# Fitting a nanobody to a putative pre-16S rRNA nuclease

This site on the putative pre-16S rRNA nuclease from Portibacter mixes greasy side chains with charged ones, across a helix, a loop and an exposed strand edge. A binder has to cover the hydrocarbon without stranding the charges or the backbone's polar groups. Every structure and outcome here was computed, and none was measured at the bench.

Target: MGRVIGIDYGAKRCGIAATDILKISINPITVIPPDELIPFLSKYLSVEQVDCLAIGWPTHSDGKETYLTEKIKTFLIKFAKLFPEIEISKVDESFSSSEAKSIIFESGTKKKKRRSKELVDQVSAVLIIKRYLDQL

Starting nanobody: QVQLVESGGGLVQVGGSLRLSCVVSGSISDVIAIGWYRQAPGKRREMVADIDFEGKLDYAGSVKGRFTISRDNAKKTSYLQMNNVKPEDTGVYYCRLLDNKEYWGQGTQVTVSS

Numbering is sequential along each chain, with no antibody scheme. Initially, binder CDR1 and CDR2 lay against the target helix around K73, I77 and K81, while CDR3 paired with the target strand at I88 and K90. Each step edited the reference, the best design so far.

## The helix face and its neighboring strand

The model suggested that F53→D + R96→Y loosened binding relative to the starting reference. Binder F53 had rested against target E70, K73 and I77, while R96 grazed target A80. The variant could not be placed reliably, but swapping a ring for a carboxylate near E70 plausibly cost packing and added repulsion.

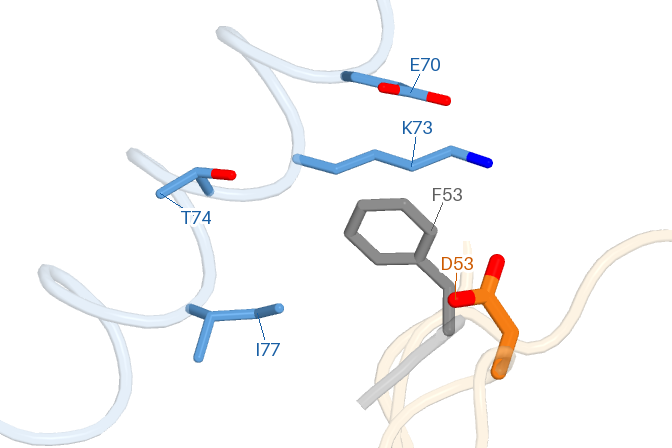
F53→D, laid onto the earlier pose near target E70, K73 and I77, with the old side chain gray, the new one orange and target residues blue. Only one of the repeated predictions is pictured each time, with dashes for its possible hydrogen bonds; the discussion ignores those that don't recur across predictions.

A33→F + E54→N was predicted to make a better binder and became the reference. Binder F33 kept alanine's contact with target I77 and reached A80 too. Binder E54 had sat near the like-charged target E70, whereas N54 made no lasting contact. Added packing, relieved repulsion or both may have helped.

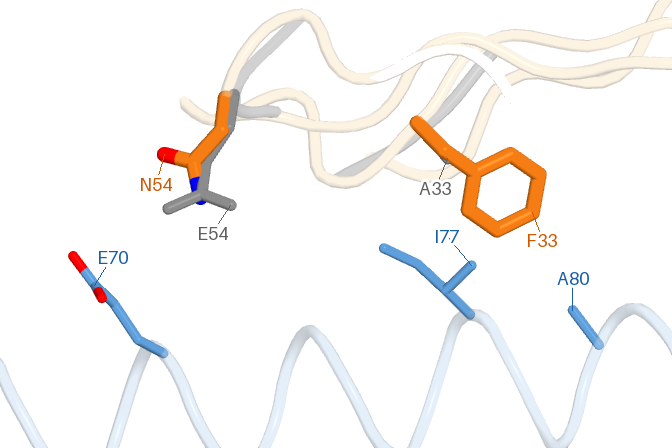
A33→F + E54→N near target E70, I77 and A80.

With L98→Y + E102→K, predicted binding was far looser. Binder L98 had nestled against target L76 and I88, and E102 against target E87. No dependable arrangement emerged, so crowding by the tyrosine is only a guess.

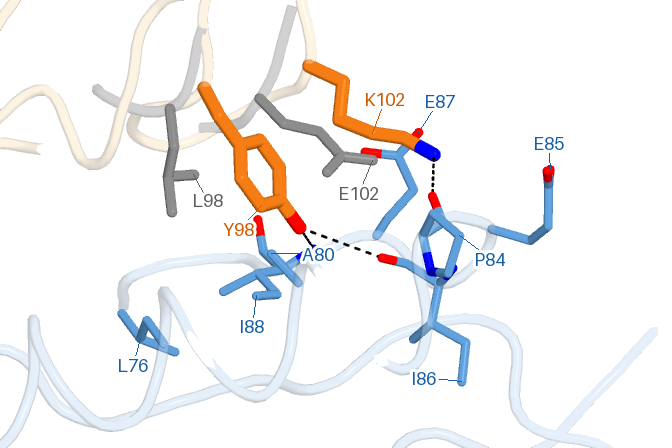
L98→Y + E102→K near target L76, E87 and I88.

D50→S + D52→N + D58→E weakened modeled binding. Binder N52 still touched target I77, but the salt bridges from D50 and D58 to target K81 vanished: serine lost contact and glutamate only brushed the helix. Leaving that lysine unattended probably hurt.

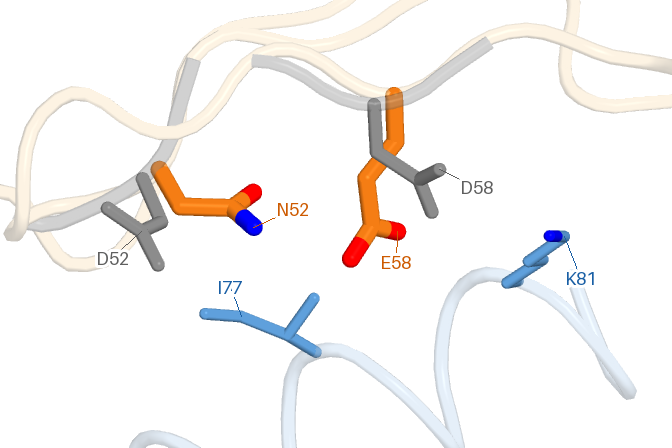
D58→E and D52→N near target I77 and K81.

Carrying I32→M + F33→W, the binder was predicted to be severely impaired. Binder I32 had fitted against target W57, K73 and I77, with F33 over I77 and A80. The variant's position was uncertain; a longer chain beside a larger ring may have overfilled the space.

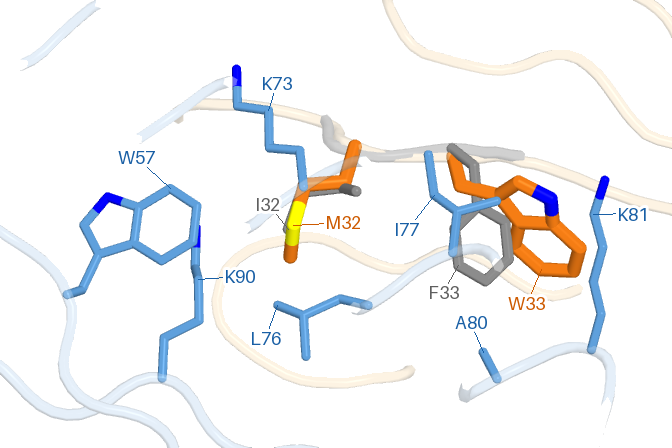
I32→M + F33→W near target W57, K73, I77 and A80.

The F53→I + E102→L variant engaged the target less strongly in the model. Binder L102 traded contact with target E87 for packing and a backbone hydrogen bond at I88. Binder I53, however, only skimmed target K73, giving up the ring's broad coverage of the helix, which seems the likelier cost.

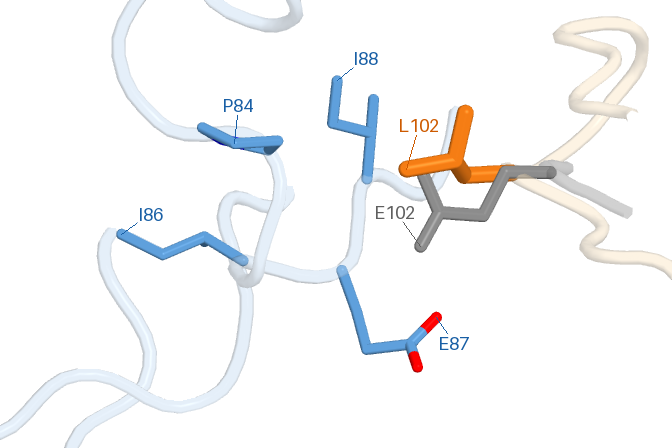
E102→L near target E87 and I88.

## Around the target's lysines

The modeled complex suggested that D50→S + N100→Y greatly loosened binding. Binder S50 lost the salt bridge to target K81, and Y100 lost the backbone hydrogen bond to target K90, merely grazing it and W57. Binder F53 also slipped off target E70, so the damage seemed to span both helix and strand.

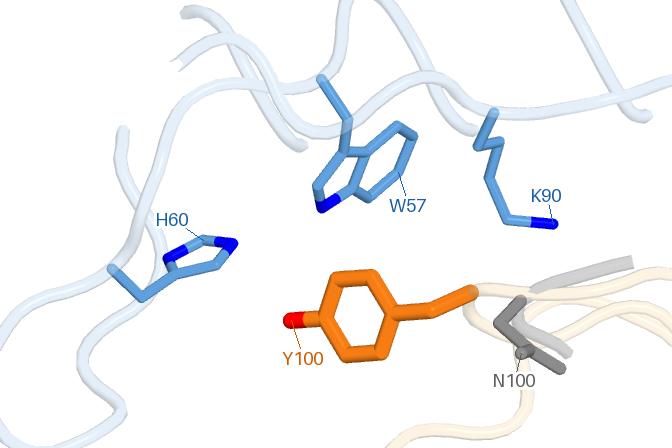
N100→Y near target W57, H60 and K90.

F33→Y + D58→E was predicted to leave a poorer binder. Binder E58 kept the salt bridge to target K81, but Y33 retained only I77, losing A80, and framework M47 came off K81. The added hydroxyl or the longer acid may have disturbed the fit along the helix.

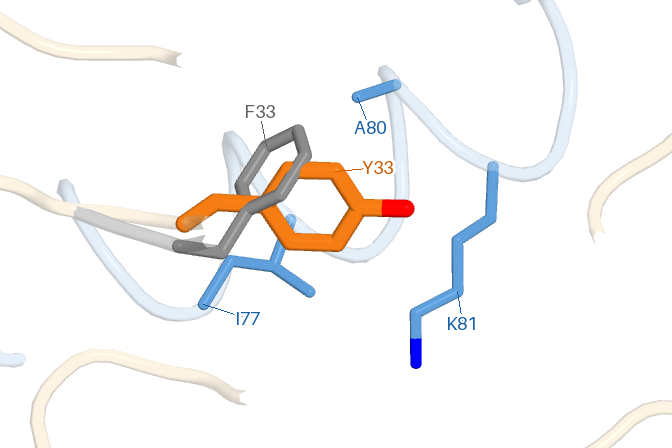
F33→Y near target I77, A80 and K81.

With D30→Q + D52→M + E102→Y, the computed binding was much looser. Binder D30 had formed salt bridges with target K73 and K90; neutral Q30 stayed in contact but could not pair their charges. Binder M52 kept target I77, and Y102 added I88. Binder D99 gained a bridge to K90, but D50 lost its bridge to K81 and R96 its hydrogen bond to target A80. The new contacts apparently did not repay these polar losses.

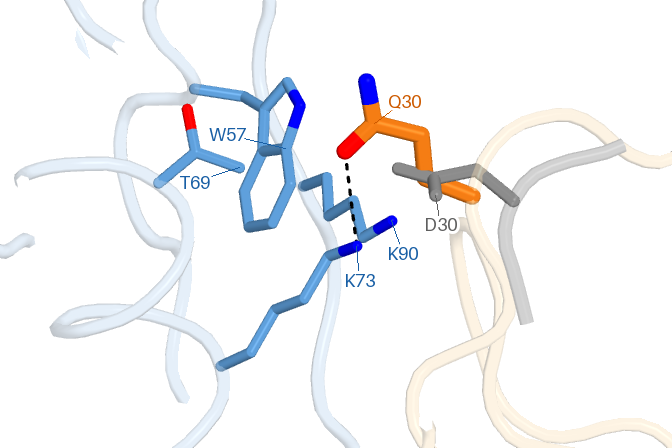
D30→Q near target W57, K73 and K90.

## The hydrophobic patch and its polar rim

F53→Y + L98→W + E102→Y sharply weakened predicted binding. All were enlargements, at binder positions that had touched the target helix, L76 with I88, and E87, respectively. Tryptophan might not fit where leucine did, but the model settled on no trustworthy complex.

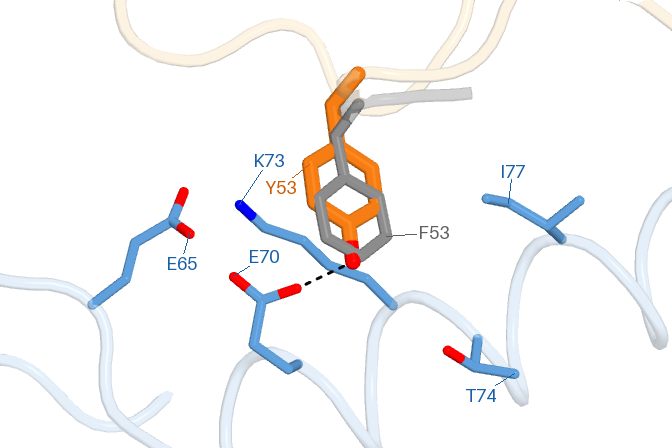
F53→Y near target E70, K73 and I77.

Carrying D50→Y + L98→K, the binder was again predicted to be badly impaired, and its placement was unresolved. The edits removed an acid from beside target K81 and put a charge where leucine had met target L76 and I88. Burying that charge would presumably be expensive.

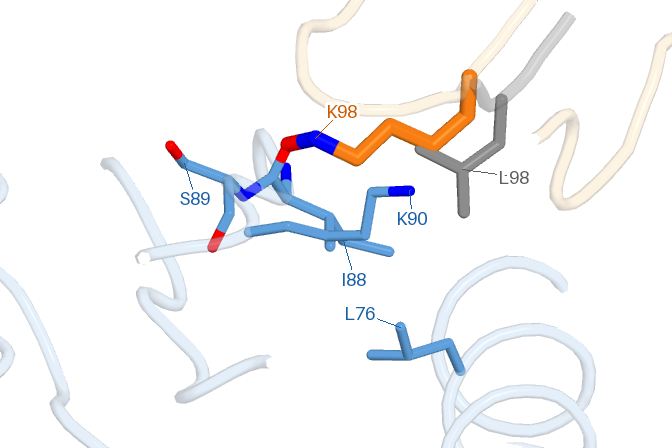
L98→K near target L76, I88 and K90.

The F53→Y + R96→D + D99→E variant engaged the target far less strongly in the prediction. Binder R96 had donated a hydrogen bond to the backbone of target A80, which aspartate's side chain cannot do, and D99 had hydrogen-bonded to target K90. Without a credible geometry, the causes could not be separated.

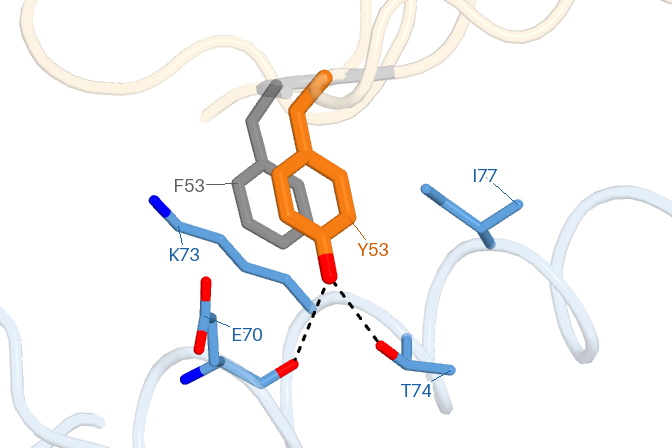
F53→Y near target E70, K73 and I77.

The model suggested that D50→L + D52→V + E102→I tightened binding, and this became the reference. Binder L50 replaced the salt bridge to target K81 with packing, and V52 kept target I77. Binder I102 lay against target I88 and paired with its backbone, while R96 reached target P84. Lysine has a long hydrocarbon stem, so covering it may serve well in place of a charge partner.

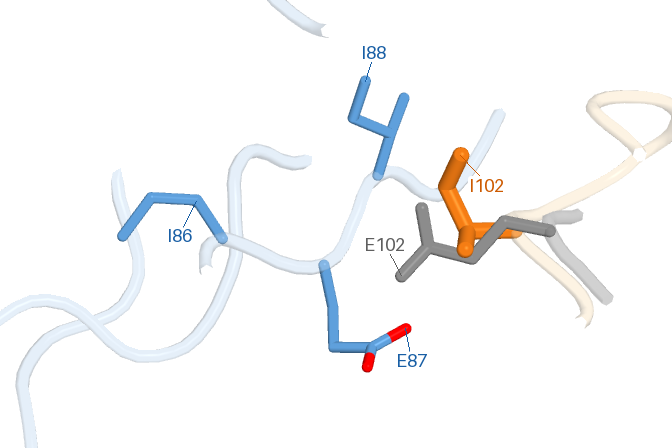
E102→I near target I86, E87 and I88.

## Along the strand edge

L50→T + D99→Y + N100→D was predicted to leave binding about unchanged, so the reference stayed. Binder Y99 and D100 preserved the backbone hydrogen bonds to target K90, which need no particular side chain. Binder T50 lost target K81 and D30 lost its salt bridges, while F33 regained target I77. The contacts do not explain why those losses cost so little.

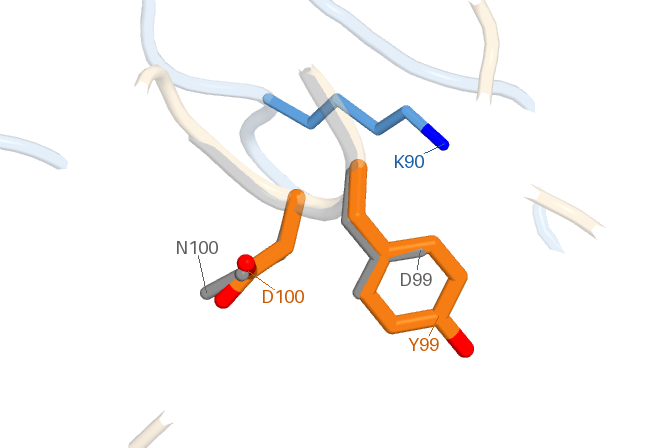
N100→D and D99→Y near target K90.

With R96→L + L98→F, modeled binding was far looser. Binder F98 kept target L76 and I88 and added K90, but L96 lost arginine's hydrogen bonds to the backbone of target A80 and P84. Binder L50 also left target K81. Those missing bonds, or a ring shifting the fit, could account for it.

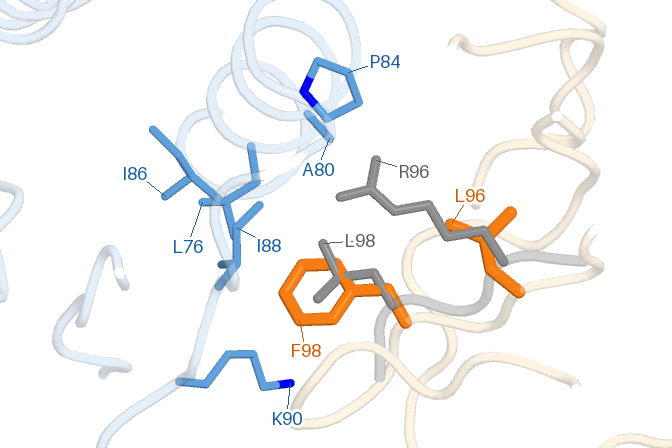
R96→L + L98→F near target L76, A80, P84 and I88.

V52→L + I102→T strengthened predicted binding and became the reference. Binder L52 stayed on target I77. Binder T102 kept the backbone pairing with target I88, added a side-chain hydrogen bond to that backbone and touched E87. Framework R44 gained a salt bridge to target E85, and W104 a hydrogen bond to E87, although R96 left target P84 and L98 left L76. Threonine plausibly suited the strand edge, being both β-branched and polar.

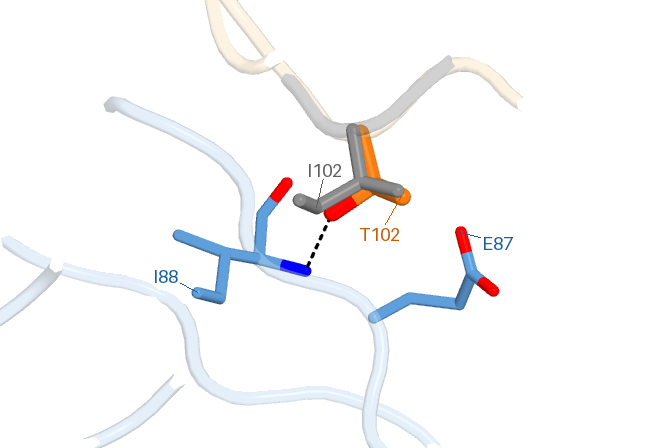
I102→T near target E87 and I88.

## The assembled interface

That last reference was the best design overall, carrying A33→F + D50→L + D52→L + E54→N + E102→T. It was predicted to bind far better than the start, with a confidently modeled interface.

Final nanobody: QVQLVESGGGLVQVGGSLRLSCVVSGSISDVIFIGWYRQAPGKRREMVALILFNGKLDYAGSVKGRFTISRDNAKKTSYLQMNNVKPEDTGVYYCRLLDNKTYWGQGTQVTVSS

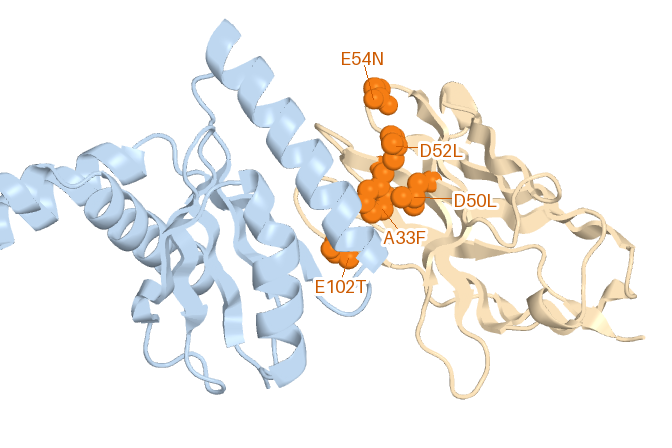
The final complex, target pale blue and binder pale orange, with side chains that differ from the start as orange spheres.

Edits always came in groups, so individual preferences remain inferences. Along the helix, the predictions favored moderately sized hydrophobes: binder I32, L52 and F53 around target I77, F33 over A80, and L50 with M47 against K81. They favored aspartates at binder 30, facing target K73 and K90, and at 58, facing K81, but a neutral residue at 54, near E70.

Toward the strand, they favored binder R96 bonding to the backbone of target A80, L98 against I88, intact backbone hydrogen bonds from 99, 100 and 102, and threonine at 102. Framework R44 and W104 partnered the target's E85 and E87.

They argued against aromatics or lysine at binder 98, larger rings at 33, glutamate at 58, and replacing F53 or R96: every variant carrying such an edit was predicted to bind less well.